# Designing a minibinder against a Bacillales bis(5'-nucleosyl)-tetraphosphatase

The target is bis(5'-nucleosyl)-tetraphosphatase (symmetrical), from Bacillales.

Target sequence: MDLVRLKTELSKRLSTGRYNHVLRVTRAAKRLATLHDVSEDKAELAALFHDIAKCLDPTSLRSLMVENKVDERLFLFHHELWHASVGAIIAENEFNVKDKEVLNAVKYHTTGRAGMSKLEKVIYVADMIEPGRNFPGVPQLRELATDNIEEAMGACIQQSVQFLVTKGVPVFPDSIDCYNEHVMKRGIVNK

Starting binder sequence: MTMTDEEALALAKRLLREEGYSEDDPFFGDYADDTADLISDFVERLGRPPTEEEARRIVADYLR

Modelled complex:
């Protein structure tokens, strides 16, 4: 994959702010990959692709989702969840990305899921903690991400689910499965 | 002169706060960038800033 050409294409598809976010996520993902023995090249590729569909309008997103037979449950949820699946479709069909691990890290970067690979966790966490984030809990998440990617993933999905529940918006089932898996692993079921 | 990207972002953040969101929220930055982009698209398309009511609709539709 020619990354210079990919970055040029991303700068054409994304607003300046979104493109700069993608570059920050890419740097964070590569650092986390190195720290946690995940392929830096796969992390770079997945991070570069994760928001490629972000600036598409909902009508275009829906059309690509229907044509490619994505999880139909997504149509019942806010269109902000759609770009991840469409981004994976674009990476595969337009850019000939064949690595399923990379494609899944793009596809599940907004919702998470049960059974995430370590690469998927690296991308999810990098998106939440990249240097442009400034919410009050982010310094602690960054420290945790350096020390233990599994614990960082659990903290990130808990924060995501908590925010959505607090706002009274629907939570996609994969996010709940992801959250439950992490909590059950820690043995916090009966506290 | 219409509206700069910086002004669109400031407007987006203010309107998000009116909808009950806070810069303390983990996704506030994403929502602000997304809605600012929609406001800038409006300015490009129509050649003028949105009115307050138009901008509120943009943000409300985004959040729905």
């Amino acid at each position: 994959m020619d990354l210079v050409r990919l970055k040029t294409e991303l700068s054409k598809r994304l607003s300046t702010g979104r493109y700069n976010h993608v570059l920050r996520v890419t740097r964070a993902a590569k650092r986390l990959a190195t720290l946690h023995d995940v392929s830096e090249d796969k992390a770079e590729l997945a991070a570069l692709f994760h928001d490629i569909a972000k600036c598409l309008d909902p009508t275009s997103l829906r059309s690509l989702m229907v044509e490619n037979k994505v999880d139909e449950r997504l149509f019942l949820f806010h269109h902000e969840l759609w770009h991840a699946s469409v981004g994976a479709i674009i990476a595969e069909n337009e850019f000939n990305v064949k690595d399923k691990e990379v494609l899944n890290a793009v596809k599940y970067h907004t919702t998470g899921r049960a059974g995430m690979s370590k690469l998927e966790k690296v991308i999810y966490v990098a998106d939440m903690i990249e240097p442009g984030r400034n919410f009050p809990g982010v310094p602690q998440l960054r420290e945790l991400a350096t020390d233990n990617i599994e614990e960082a993933m659990g903290a990130c999905i808990q924060q995501s689910v908590q925010f959505l529940v607090t706002k009274g918006v629907p939570v996609f089932p994969d996010s709940i499965d992801c959250y439950n898996e992490h909590v059950m692993k820690r043995g916090i079921v009966n506290k | 002169m219409t509206m700069t990207d910086e002004e669109a972002l400031a407007l987006a953040k203010r309107l998000l706060r009116e909808e009950g969101y806070s810069e303390d929220d983990p996704f506030f930055g994403d929502y602000a960038d997304d809605t600012a982009d929609l406001i800038s698209d409006f300015v490009e398309r129509l050649g003028r800033p949105p009115t307050e009511e138009e901008a509120r609709r943009i943000v409300a539709d985004y959040l729905r």

All structures here are computed models, and the effects on binding are estimates that no experiment has tested.

1. Looking at D37Y, the predicted effect on binding is unfavorable. Asp37, in the binder's second helix, forms a hydrogen bond with the target's Ser15. Tyrosine gives up that bond and lies against the target's Ser15 and Cys55, a contact that apparently does not repay the loss. The starting binder remains the parent sequence, the best so far and the basis for the next design.

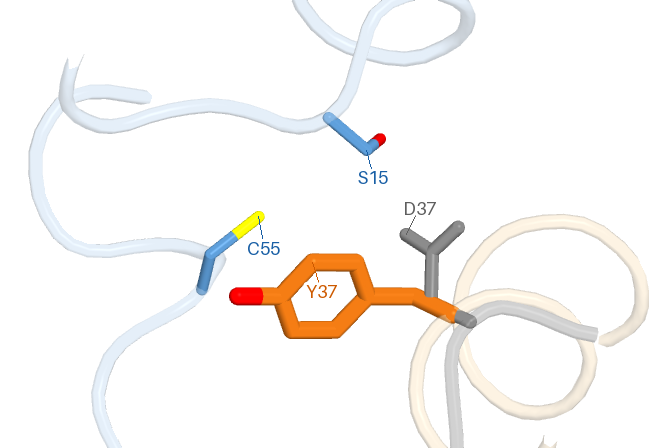
D37Y beside the target's Ser15 and Cys55, with the old side chain in gray, the new one in orange and target residues in blue. Dashes in these pictures mark polar contacts in a single prediction; a bond that most other predictions lack is treated as absent in the text.

2. Here P26L raises predicted binding. Pro26, in a binder loop, rests on the target's Phe135, Gln159 and Phe163. Leucine keeps these partners and also reaches Met128 and Ser160, although the binder's Phe27 loses touch with Met128. A branched hydrophobic side chain probably fills this largely nonpolar patch better than proline's compact ring. P26L joins the parent sequence.

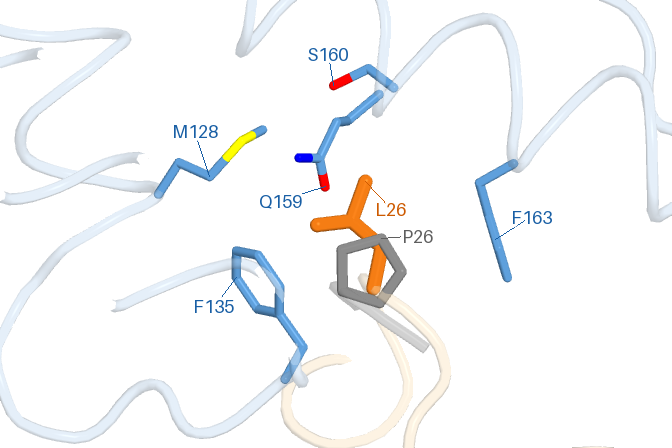
P26L with the target's Met128, Phe135, Gln159, Ser160 and Phe163.

3. When D37H is introduced into the parent sequence, modeled binding is weakened. Like tyrosine, histidine trades the hydrogen bond to the target's Ser15 for contact with Ser15 and Cys55. On its own, a ring seems a poor exchange for that polar interaction, and Asp37 stays.

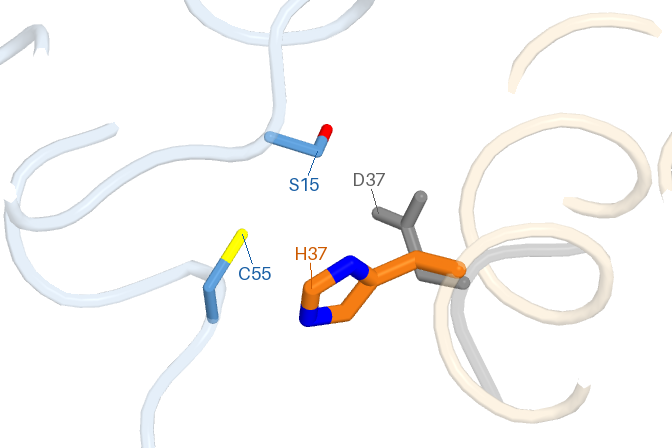
D37H with the target's Ser15 and Cys55.

4. Once G20I, F27Y, Y31L and D37I are introduced, the predicted interaction weakens. In the binder's loop, Ile20 keeps the backbone hydrogen bond to the target's Lys167 and adds side-chain contact, while Tyr27 gains a hydrogen bond to the target's Ser160. The binder's Asp33 also forms a salt bridge with the target's Arg18. However, Leu31 only grazes the target's Phe163, where tyrosine sat snugly, and Ile37 loses the bond to Ser15. The losses may outweigh the gains, but no replacement can be singled out, and none is kept.

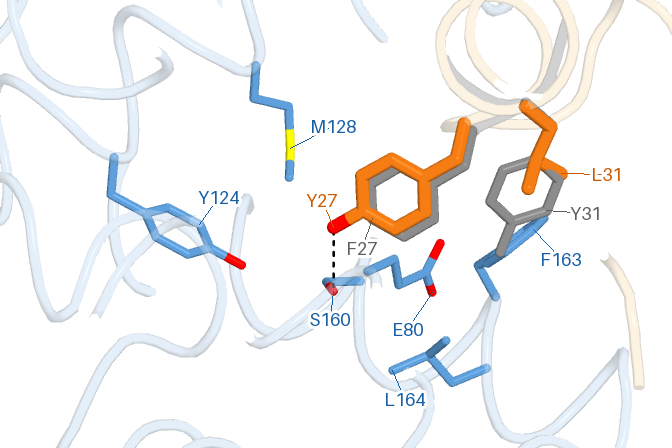
F27Y and Y31L with the target's Glu80, Tyr124, Met128, Ser160, Phe163 and Leu164.

5. Looking at L63A, the computed verdict on binding is strongly unfavorable. Leu63, in the binder's third helix, only brushes the target's His78, and alanine does the same, so the contacts do not explain the drop. Leucine may instead support the binder's own fold. It stays in the parent sequence.

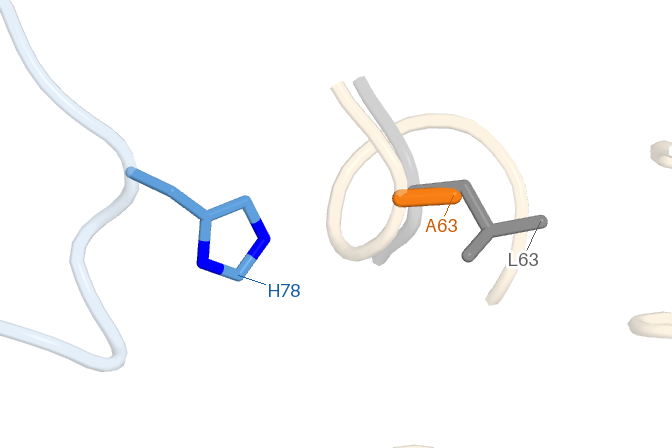
L63A with the target's His78.

6. Here Y62W raises expected binding. Tyr62, in the binder's third helix, lies against the target's His78 and Glu80 and makes a backbone hydrogen bond with His78. Tryptophan preserves all of this and extends to the target's His79. Its broader ring plausibly covers this histidine-bearing surface more fully. Y62W is carried forward alongside P26L.

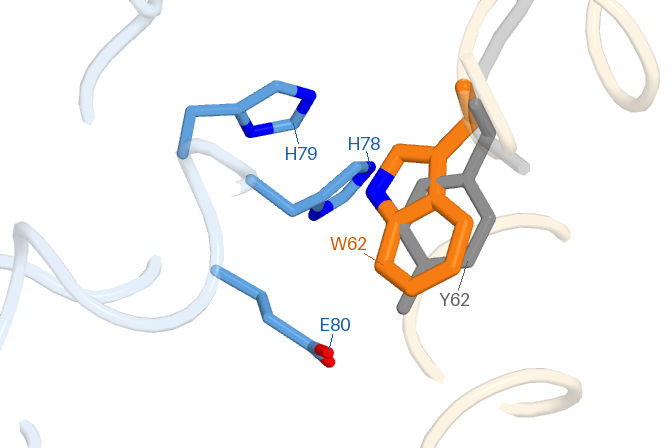
Y62W with the target's His78, His79 and Glu80.

7. When L63W enters the parent sequence, predicted binding is weakened. Tryptophan makes fuller contact with the target's His78 than leucine does, but elsewhere the binder's Tyr21 loses contact with the target's Phe163. The large ring may shift how the binder sits, a reminder to inspect the whole interface after a local gain. Leu63 is retained.

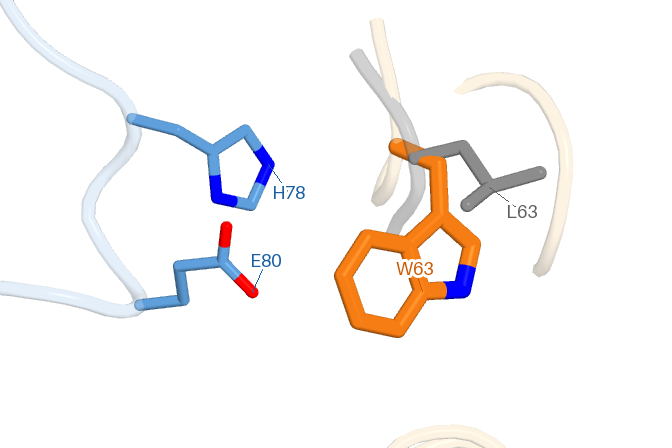
L63W with the target's His78 and Glu80.

8. Once L63Y is introduced, the modeled interaction weakens sharply. Tyrosine, like leucine, makes only glancing contact with the target's His78, which leaves the result unexplained. With both smaller and larger side chains faring worse, leucine's particular shape may matter here. The parent sequence is unchanged.

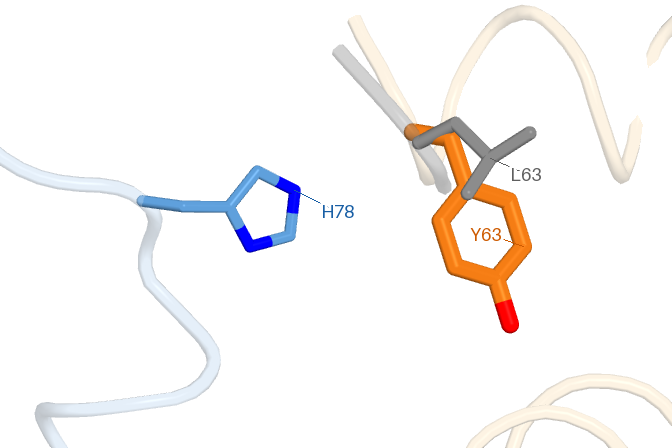
L63Y with the target's His78.

9. Looking at D30Y, the predicted effect on binding is highly unfavorable. Asp30, in the binder's second helix, forms salt bridges with the target's Arg18 and Arg133. Neutral tyrosine merely leans on Arg133. The binder's Asp37 picks up a salt bridge to Arg18 and its Phe27 reaches the target's Leu164, but these do not compensate. The arginines appear to need a negative charge at this spot, and Asp30 stays.

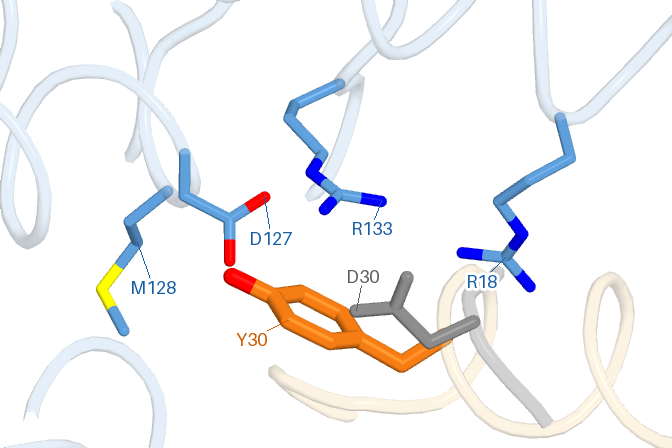
D30Y with the target's Arg18, Asp127, Met128 and Arg133.

10. Here Y21E, D24Y, D25W and Y31F together greatly lower predicted binding. In the parent sequence, the binder's Tyr21, Asp25 and Tyr31 all touch the target's Phe163. Tyr21 also meets the target's Lys167, Asp25 forms a salt bridge with it, Asp24 rests on Pro136, and Tyr31 hydrogen-bonds to Glu80. The new design cannot be placed reliably on the target, so its contacts are unknown. Removing Asp25's charge and Tyr31's hydroxyl could contribute, but the effects cannot be separated. The set is discarded.

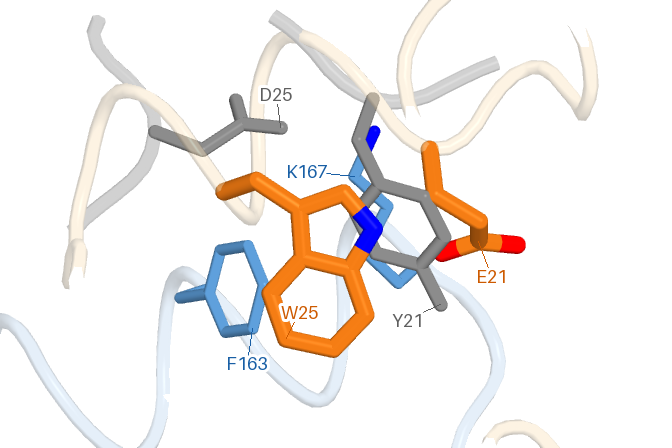
D25W and Y21E, laid onto the earlier design's pose, with the target's Phe163 and Lys167.

11. When L26F, D33N, D37S and L63I are introduced, expected binding is severely weakened. They alter the binder's Leu26 in the nonpolar patch, its Asp37 bonded to the target's Ser15, and its Asp33 and Leu63, which just skim the target's Arg18 and His78. No trustworthy arrangement of the complex emerges. Phenylalanine might crowd the patch, or isoleucine might suit the helix poorly, but neither idea is tested alone. The parent sequence stands.

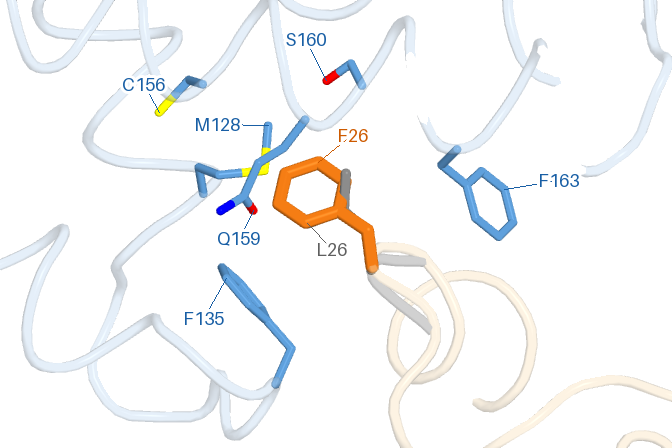
L26F with the target's Met128, Phe135, Cys156, Gln159, Ser160 and Phe163.

12. Once L26V, D37H, L38A and D41K are introduced, the predicted interaction strengthens. The binder's Val26 keeps the target's Met128, Phe135, Gln159 and Phe163 but lets go of Ser160. His37 touches the target's Cys55 without bonding to Ser15, and the binder's Trp62 gains a backbone hydrogen bond to the target's His79. Binder positions 38 and 41 have no lasting target contact before or after. D37H fared worse alone in an earlier parent sequence, so its companions may offset it or change its setting. The credit belongs to the combination, and all four replacements are carried forward.

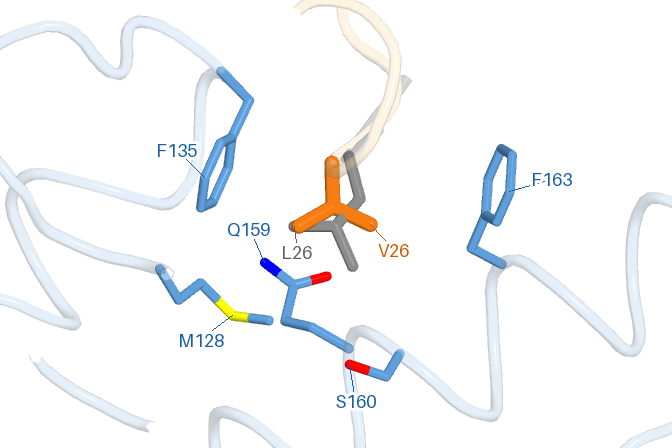
L26V with the target's Met128, Phe135, Gln159, Ser160 and Phe163.

13. Looking at D5P, D25E, A36G and D61E, the computed verdict on binding is roughly neutral. The binder's Glu25 preserves the salt bridge to the target's Lys167 and the contact with Phe163, suggesting that either acidic side chain can serve. The other replaced positions make no consistent contact with the target, and the binder's Val26 slips away from the target's Gln159. With no clear gain, the parent sequence is kept.

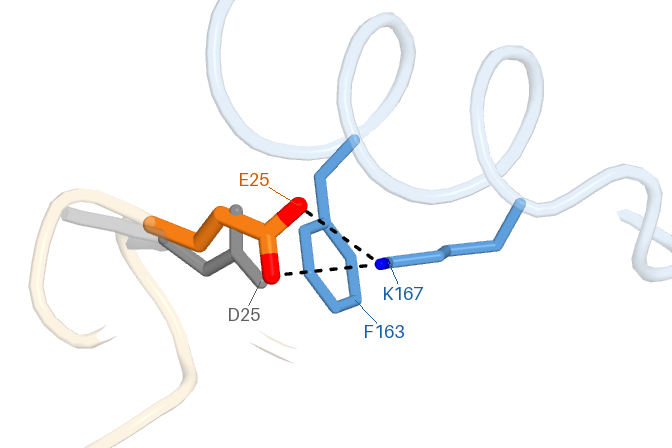
D25E with the target's Phe163 and Lys167.

14. Here V26P lowers predicted binding. Proline still touches the target's Phe135 and Phe163 but loses Met128 and Gln159. New contacts from the binder's Asp33 to the target's Arg18 and from its His37 to Ser15 do not make up the difference. As in design 2, a branched side chain seems to fill the patch better, and Val26 stays.

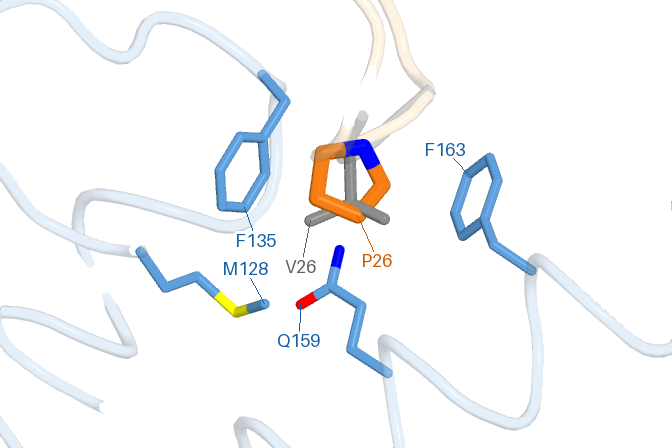
V26P with the target's Met128, Phe135, Gln159 and Phe163.

15. When D24R, V26L, Y31F and H37Q are introduced, modeled binding is much weakened, and the binder's position becomes too uncertain to read contacts. D24R reverses a charge beside the target's Pro136, Y31F removes the hydroxyl available to the target's Glu80, and H37Q replaces the ring against Cys55. Leu26 served well earlier, making it a less likely cause. Y31F also appears in design 10, which is suggestive but does not isolate it. None of these replacements is kept.

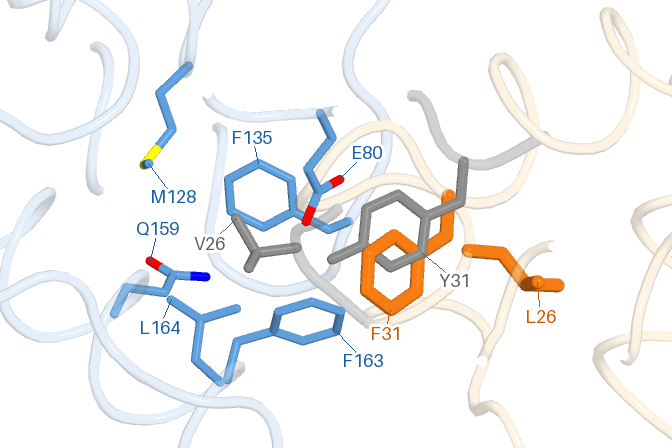
Y31F and V26L with the target's Glu80, Met128, Phe135, Gln159, Phe163 and Leu164.

Design 12 is the best overall, carrying P26V, D37H, L38A, D41K and Y62W relative to the start. It is predicted to bind far better than the starting binder, with a confidently modeled interface.

Final binder sequence: MTMTDEEALALAKRLLREEGYSEDDVFFGDYADDTAHAISKFVERLGRPPTEEEARRIVADWLR

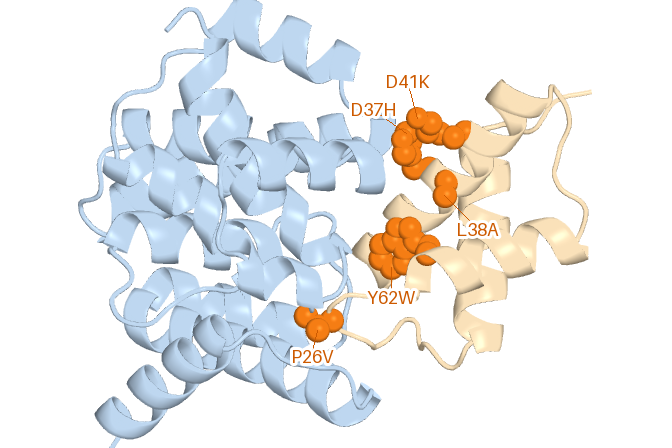
The final complex, with the target in pale blue, the binder in pale orange and side chains that differ from the start as orange spheres.

The predictions favor a binder that combines nonpolar packing with well-placed negative charges. The target's patch around Met128, Phe135 and Phe163 suits valine or leucine at binder position 26, with the aromatic Tyr21, Phe27 and Tyr31 also gathered on Phe163. The target's positive residues suit acidic partners: Asp30 for Arg18 and Arg133, Asp34 for Arg18 and Lys54, and aspartate or glutamate at position 25 for Lys167. The target's His78, His79 and Glu80 favor tryptophan at binder position 62, while the binder's Tyr31 supplies a hydrogen bond to Glu80.

The models argue against proline at binder position 26, trading Asp30's charge for an aromatic ring, and replacing Leu63 despite its slight target contact. They also counsel caution in changing the binder's loop and Tyr31 together. At position 37, they favor aspartate over a lone switch to tyrosine or histidine, and histidine appears in an improved design only alongside Val26, Ala38 and Lys41.